The target is D-ribose pyranase from Corynebacterium, with the sequence: MRKQGILNPELTWAISRLGHTDTFAIGDCGLPLPDGVKVIDLSLVFGVPSFADVARAILNEVVVEAVAIADSTPREIRELLPNVPVRETTHETLKNRLAECRFIVRTGETTPFANAIFRSGVAF

The starting design is a helical minibinder of 63 residues: MREYFEALRRLREQAERTRNPRIRARIEYVVREYGENAGIYTPEEARFQAGRYRKFLARVKAQ

Here is the predicted structure of the unmutated complex.
């Protein structure tokens, strides 16, 4: 058994394959998901897991160098992002960029516009 | 972008002085990876990364 960290094997596999400049997304339960992108669906019921729970678990293991969010993203979600530059765009543009991601993690989060795209950096 | 490439240049110079092969290899990897991908960064992202390079340089000099 692992000492700590993410238990989900699909999520662990996906984050282990992230290279520099690869992107991934974490989204709320209502986020429309594009065809042809790997989806890791962690949702159980409304609100579980929260965006916060998933983001904390992933950001504890992944070096992120930049984040993209919609300009409509609530303050509570913005506060969960790592201390790196943040690009703001429209929600429609953010949704269109989901197709470029290596994978998308779906949460049970019910807060509208609780979505972010993360770009993987290099640990050093 | 001047800060960005200046900070990478200083790391490259440090790699030449570094005796520990593991540390030298680490520096050389960082310089290559970020030199090759510089074109994707906004000015804000480049300034952020330059700060990371300067902190890394300080750490490797202390070793």
């Amino acid at each position: 058994m692992r000492k700590q960290g993410i238990l989900n094997p699909e999520l662990t596999w996906a984050i282990s394959r992230l290279g520099h400049t690869d992107t991934f997304a974490i989204g709320d339960c209502g986020l429309p998901l594009p065809d042809g992108v790997k989806v890791i669906d962690l949702s159980l019921v409304f609100g579980v897991p929260s965006f916060a729970d998933v983001a904390r678990a992933i950001l504890n293991e992944v070096v992120v160098e930049a984040v993209a969010i919609a300009d409509s993203t609530p303050r509570e979600i913005r506060e969960l992002l790592p201390n790196v530059p943040v690009r703001e765009t429209t929600h429609e543009t953010l949704k269109n960029r989901l197709a470029e991601c290596r994978f998308i993690v779906r949460t049970g989060e019910t807060t509208p516009f609780a979505n972010a795209i993360f770009r993987s950096g290099v640990a050093f | 972008m001047r800060e960005y490439f200046e900070a990478l240049r200083r790391l490259r110079e440090q790699a030449e002085r570094t005796r520990n092969p593991r540390i030298r290899a680490r520096i050389e990897y960082v310089v290559r990876e970020y030199g090759e991908n510089a074109g994707i960064y906004t000015p804000e992202e480049a300034r952020f990364q330059a700060g990371r390079y300067r902190k890394f340089l300080a750490r490797v000099k202390a070793q």

The site combines strand and loop residues of the target. Its His20, Glu65, Arg87 and Arg119 offer polar partners, while its Pro85 and the chain end, Val122 to Phe124, offer nonpolar surface. The binder meets them with helices 2 and 3 and the connecting loop. All structures and outcomes here come from computation, not from experiment. Each candidate is made from, and compared with, the best design so far, called the working design.

The first candidate changes Arg26 to Leu, Glu44 to Trp and Glu45 to Tyr. Arg26, in helix 2, hydrogen-bonds to the backbone of target Ala123 and lies against Phe124. Both glutamates, in helix 3, touch target Pro85, and Glu45 forms salt bridges with target Arg87 and Arg119. The candidate ranks far lower. It has no reliably modelled pose; losing the salt bridges is a plausible cause, though the three effects cannot be separated.

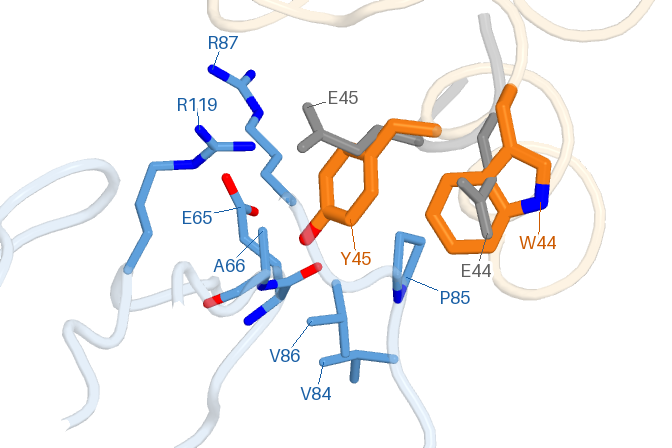
Glu45 to Tyr and Glu44 to Trp are overlaid on the earlier pose near target Pro85, Arg87 and Arg119, with old side chains gray, new ones orange and target residues blue. Only one of the repeated predictions is pictured each time, with dashes for its possible hydrogen bonds; the discussion ignores those that don't recur across predictions.

Phe48 to Tyr adds a hydroxyl to a helix 3 ring that rests on target Asn83, Val84 and Pro85. The change is predicted to be neutral and is not kept. Tyrosine still covers Val84 and Pro85, suggesting that the lost Asn83 contact matters little.

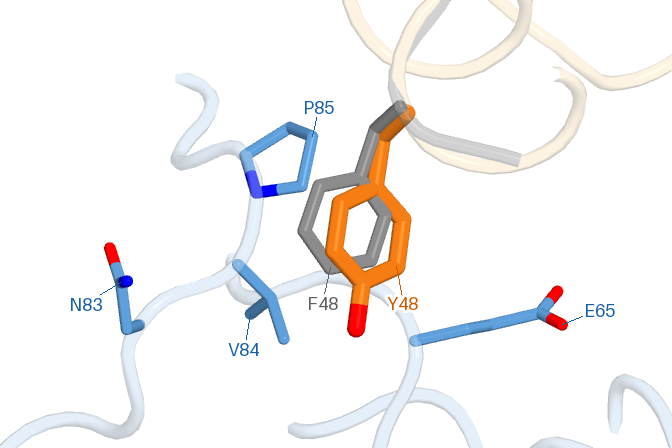
Phe48 to Tyr is shown beside target Asn83, Val84 and Pro85.

Next come Tyr41 to Trp, Glu44 to Ile and Phe56 to His. From the binder's loop, Tyr41 hydrogen-bonds to target His20 and Glu65; in helix 3, Glu44 touches target Pro85 and Phe56 meets target Phe124. Together the changes are predicted to be strongly deleterious. No dependable complex emerges, perhaps because tryptophan lacks the tyrosine hydroxyl and histidine is a more polar partner for Phe124.

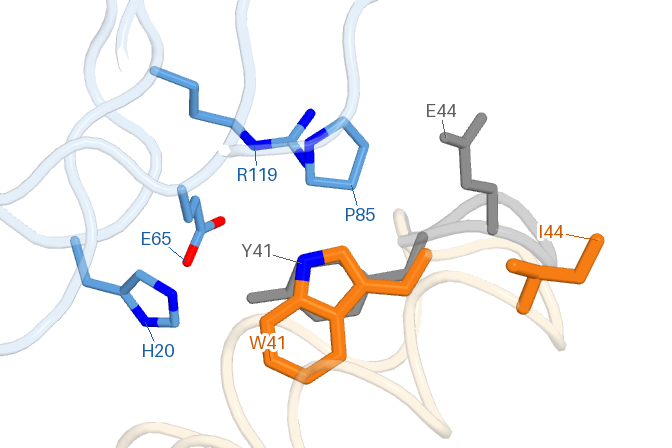
Tyr41 to Trp and Glu44 to Ile are overlaid on the earlier pose near target His20, Glu65 and Pro85.

Another candidate combines Ile40 to Gln, Glu45 to Phe and Phe48 to Gln. Ile40, ending helix 2, lies against target Thr21 and Arg119, and its backbone hydrogen-bonds to target Arg87. Glu45 pairs with those arginines, and Phe48 covers the target's Pro85 loop. This set ranks far lower. Its placement is uncertain, and either the missing charge or the reduced nonpolar surface could be responsible.

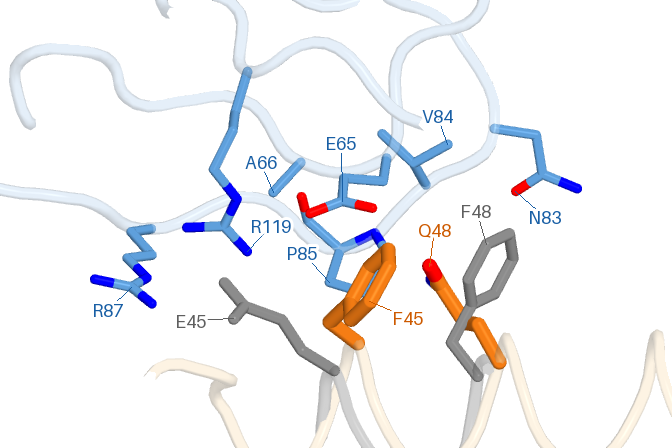
Glu45 to Phe and Phe48 to Gln are superimposed on the earlier pose by target Pro85, Arg87 and Arg119.

Asn37 to Asp puts a charge on a helix 2 residue that contacts target His20 and Thr21. The candidate ranks lower, and its pose is unresolved. Since the two side chains have nearly the same shape, this spot probably prefers a neutral amide to a carboxylate.

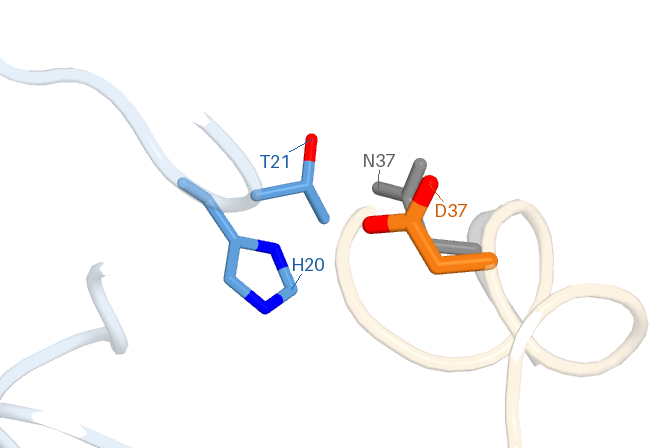
Asn37 to Asp appears with target His20 and Thr21.

In the binder's loop, Thr42 to Asn alters a residue that only grazes target Arg87. The predicted effect is strongly deleterious, with no trustworthy pose. So slight a contact does not explain the result, although threonine may help shape the loop.

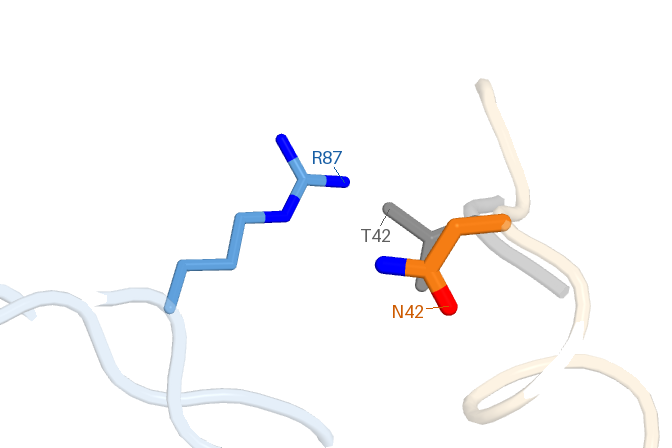
Thr42 to Asn is overlaid on the earlier pose beside target Arg87.

Arg26 to Leu is now tried alone, replacing the side chain that reaches the backbone of target Ala123 and leans on Phe124. It ranks far lower. The binder cannot be placed reliably, which suggests that, in these surroundings, the arginine helps hold the target's chain end.

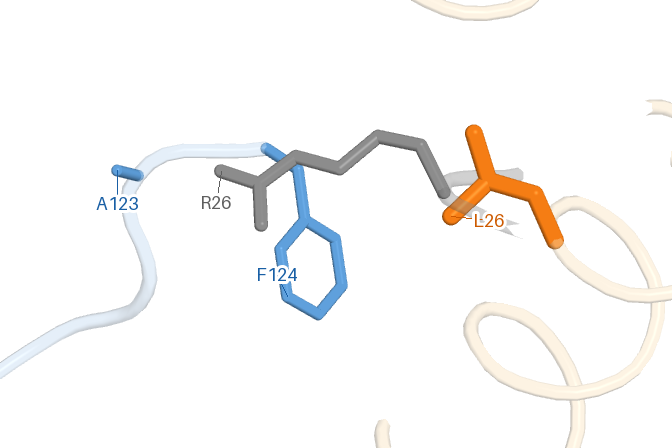
Arg26 to Leu is shown with target Ala123 and Phe124.

Tyr34 to Lys replaces a helix 2 ring lying among target His20, Val122 and Phe124, with hydrogen bonds to target Glu65 and the Val122 backbone. The change is predicted to be strongly deleterious. No clear pose results. Lysine could in principle pair with Glu65, but it probably cannot replace the broad packing surface of the ring.

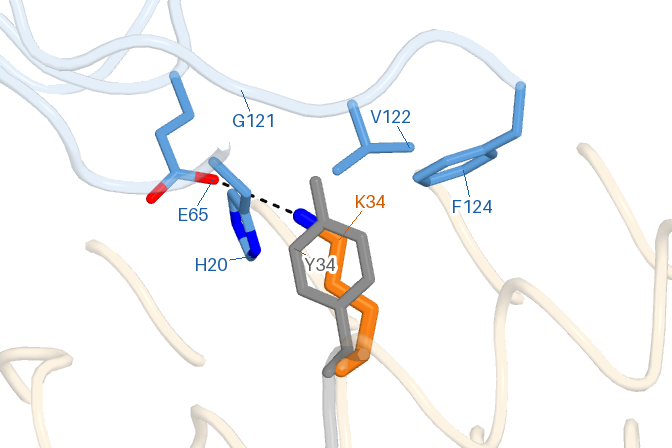
Tyr34 to Lys is drawn among target His20, Glu65, Val122 and Phe124.

Tyr34 to Met exchanges the same ring and its hydrogen bonds for a flexible, nonpolar side chain. This candidate ranks lower. Methionine finds no lasting target contact, binder Arg26 loses its bond to target Ala123, and binder Asn37 loses contact with target His20 and Thr21. The tyrosine thus seems to help seat its neighbors along helix 2.

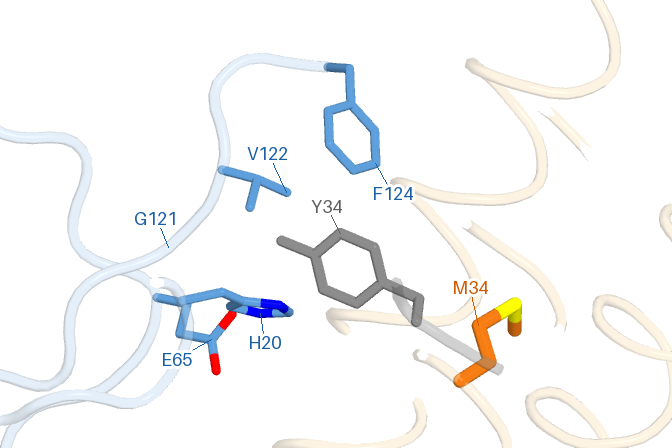
Tyr34 to Met is drawn among target His20, Glu65, Val122 and Phe124.

Glu45 to Asp shortens the acid that touches target Pro85 and bridges to Arg87 and Arg119. The candidate ranks far lower and has no well-defined pose. Because the charge is preserved, the likely issue is reach: one methylene fewer may leave the carboxylate poorly placed for the arginines.

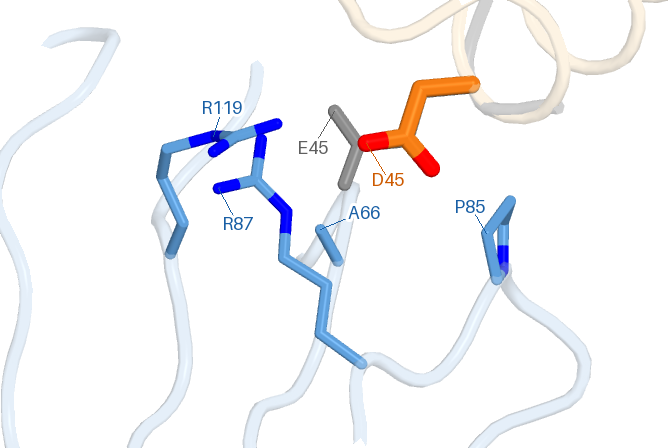
Glu45 to Asp is overlaid on the earlier pose near target Pro85, Arg87 and Arg119.

Three helix 3 changes follow: Phe48 to Tyr, Gln49 to Leu and Lys55 to Arg. Phe48 rests on target Asn83 through Pro85, Gln49 brushes target Glu65, and Lys55 has no persistent target contact. The candidate ranks far higher and becomes the working design. Tyr48 covers target Val84 and Pro85, Leu49 still only brushes Glu65, and Arg55 remains unengaged, while binder Arg52 gains a hydrogen bond to the backbone of target Phe124. Tyr48 alone is neutral, so the gain presumably involves the other changes or the combination, perhaps through a better-seated helix 3.

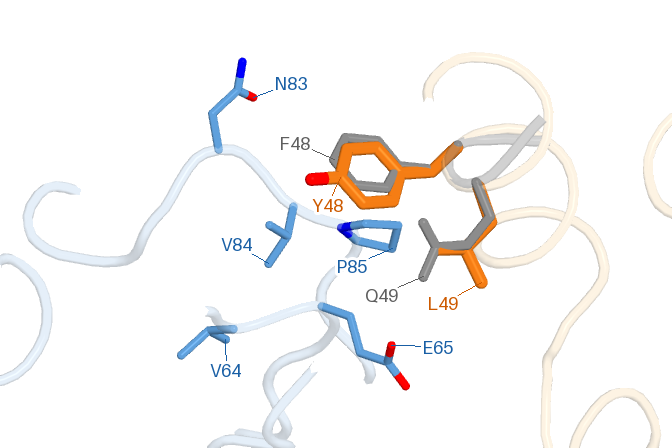
Phe48 to Tyr and Gln49 to Leu are shown near target Glu65, Val84 and Pro85.

Arg10 to Leu alters a helix 1 position that makes no regular contact with the target. It is predicted to be neutral and is not carried forward. Leucine stays clear of the target too, consistent with a position outside the interface.

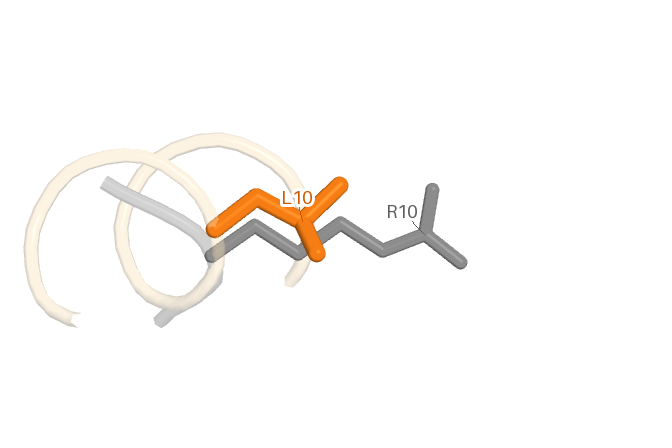
Arg10 to Leu is shown with no target residue near enough to draw.

The next candidate joins Tyr29 to Arg, Tyr41 to Ile and Arg59 to Lys. Tyr29 in helix 2 lies on target Val122, Tyr41 bonds to target His20 and Glu65, and Arg59 in helix 3 bonds to the backbone of target Phe124. It ranks far lower, without a reliable pose. Isoleucine cannot supply the hydrogen bonds of Tyr41, though the other changes may also contribute.

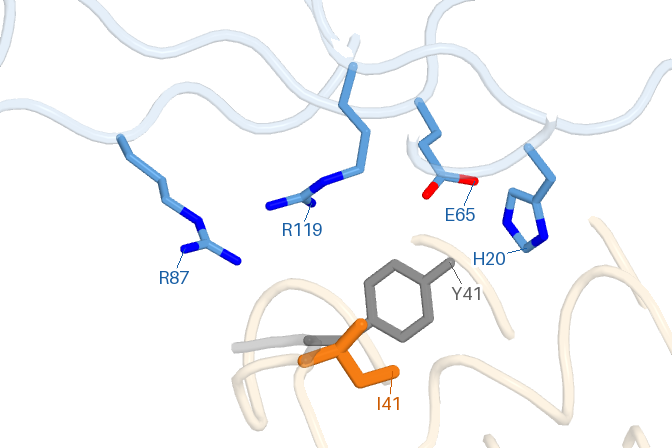
Tyr41 to Ile is superimposed on the earlier pose by target His20 and Glu65.

Tyr53 to Phe removes the hydroxyl from a helix 3 ring that meets target Phe124. The change is predicted to be beneficial and enters the working design. Phenylalanine keeps the same contact, so no new interaction explains the gain. A plain ring may simply suit this nonpolar setting, since burying an unpaired hydroxyl is costly.

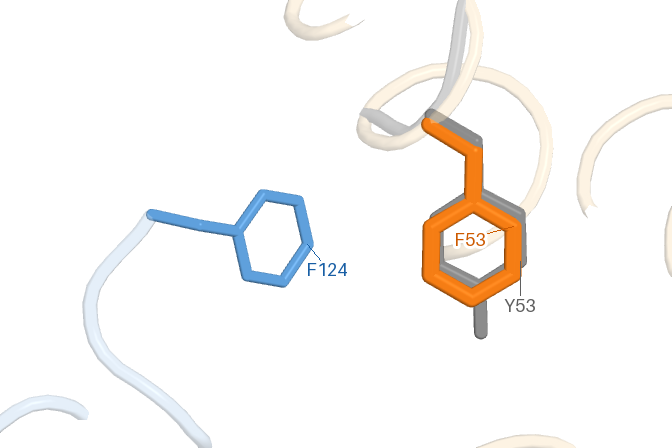
Tyr53 to Phe appears beside target Phe124.

Tyr41 to Glu substitutes an acid for the loop ring that lies against target Glu65 and hydrogen-bonds to it and to His20. The candidate ranks far lower. Its pose is undetermined, but loss of the ring and repulsion from Glu65 are both reasonable explanations.

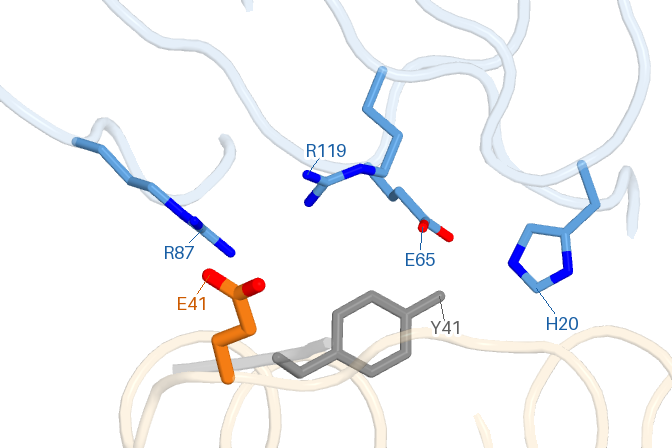
Tyr41 to Glu is overlaid on the earlier pose near target His20, Glu65, Arg87 and Arg119.

Glu45 to Gly removes a side chain that now touches target Ala66 and Pro85 while pairing with Arg87 and Arg119. This is predicted to be strongly deleterious, and no convincing complex is modelled. As with aspartate, the arginines probably lack a well-placed partner; glycine may also loosen the helix.

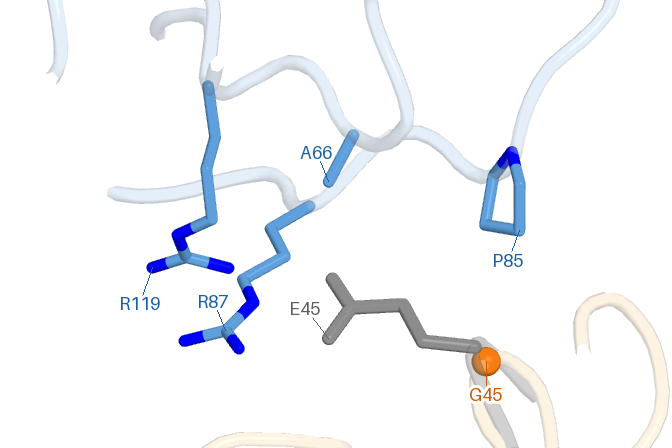
Glu45 to Gly is superimposed on the earlier pose by target Ala66, Pro85, Arg87 and Arg119.

Tyr41 to Asp, Glu44 to Val and Leu49 to Asn are tried together. Tyr41 bonds to target His20 and Glu65, Glu44 touches target Pro85, and Leu49 skims Glu65. The combination ranks far lower and cannot be positioned with confidence. Its effects are not separable, but an acid near Glu65 may repeat the difficulty seen with glutamate at binder position 41.

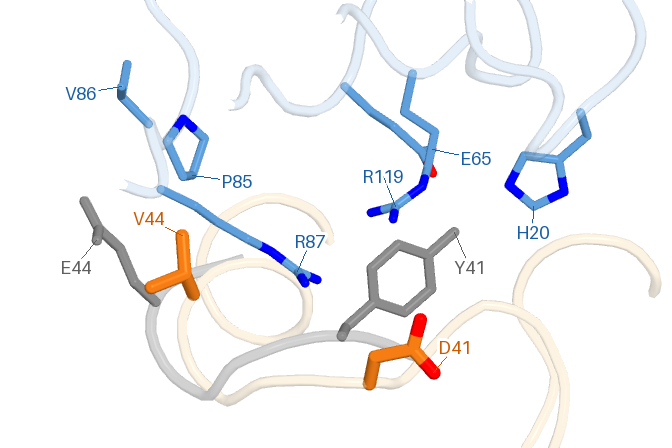
Tyr41 to Asp and Glu44 to Val are overlaid on the earlier pose near target His20, Glu65 and Pro85.

Another set comprises Arg26 to Leu, Arg52 to Lys and Ala62 to Gln. Arg26 bonds to the backbone of target Ala123. In helix 3, Arg52 lies against target Phe124 and bonds to its backbone, while Ala62 has no lasting target contact. The candidate ranks higher, and all three changes pass into the working design. Leu26 only grazes Ala123 and Phe124, Lys52 keeps the packing without the hydrogen bond, and Gln62 remains unengaged. These contacts do not account for the gain. Leu26 is strongly deleterious alone in the starting design, so its effect apparently depends on the surrounding sequence.

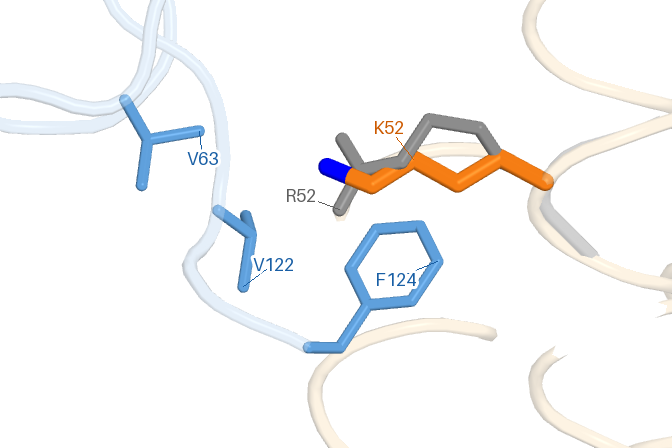
Arg52 to Lys is shown with target Val63, Val122 and Phe124.

Val30 to Arg places a long, charged side chain where a small helix 2 residue touches target Phe124. The change is predicted to be strongly deleterious. Arg30 hydrogen-bonds to the Phe124 backbone, and binder Leu26 and Tyr29 gain packing against that residue. However, binder Tyr34 loses its Phe124 contact and its bond to the target Val122 backbone, and binder Glu33 parts from Val122. The new hydrogen bond seems to come at the price of a more valuable arrangement around Tyr34.

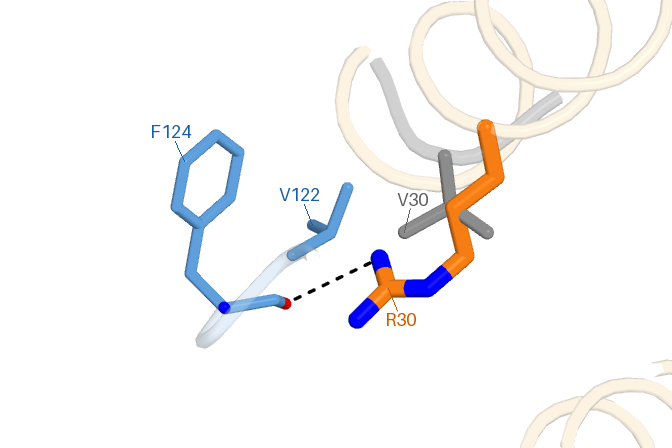
Val30 to Arg appears with target Val122 and Phe124.

The best design overall carries Arg26 to Leu, Phe48 to Tyr, Gln49 to Leu, Arg52 to Lys, Tyr53 to Phe, Lys55 to Arg and Ala62 to Gln. It ranks far higher than the start, and its interface is predicted with confidence. Its sequence is: MREYFEALRRLREQAERTRNPRIRALIEYVVREYGENAGIYTPEEARYLAGKFRRFLARVKQQ

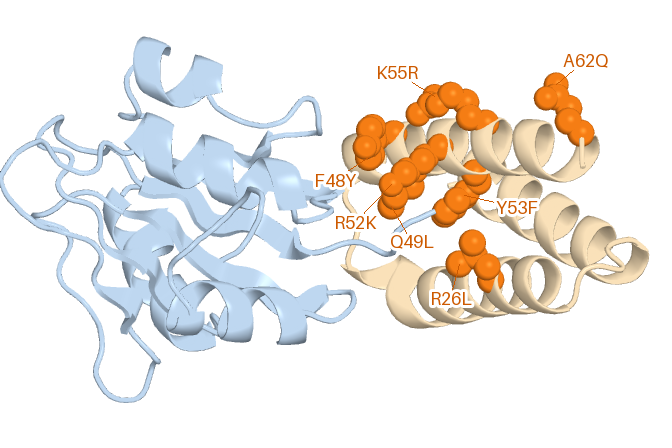
The whole final complex shows the target in pale blue and the binder in pale orange, with side chains that differ from the start as orange spheres.

Against this target, the predictions favor a binder built around Tyr34, Tyr41 and Glu45. The tyrosines combine ring packing with hydrogen bonds to target His20 and Glu65, and the glutamate has both the charge and the length to meet target Arg87 and Arg119. Around target Phe124, they favor largely nonpolar packing from binder Val30, Phe53 and Phe56, with Lys52 alongside and Arg59 reaching the target backbone. Either phenylalanine or tyrosine at binder position 48 can cover target Val84 and Pro85.

The predictions disfavor replacing Tyr34 or Tyr41, shortening Glu45, or placing an acid at binder position 37 or 41, asparagine at 42 or arginine at 30. Hydrogen bonds from binder positions 26 and 52 to the target's chain end appear dispensable in a suitable sequence, and a new one is unlikely to help if it disturbs the packing of Tyr34.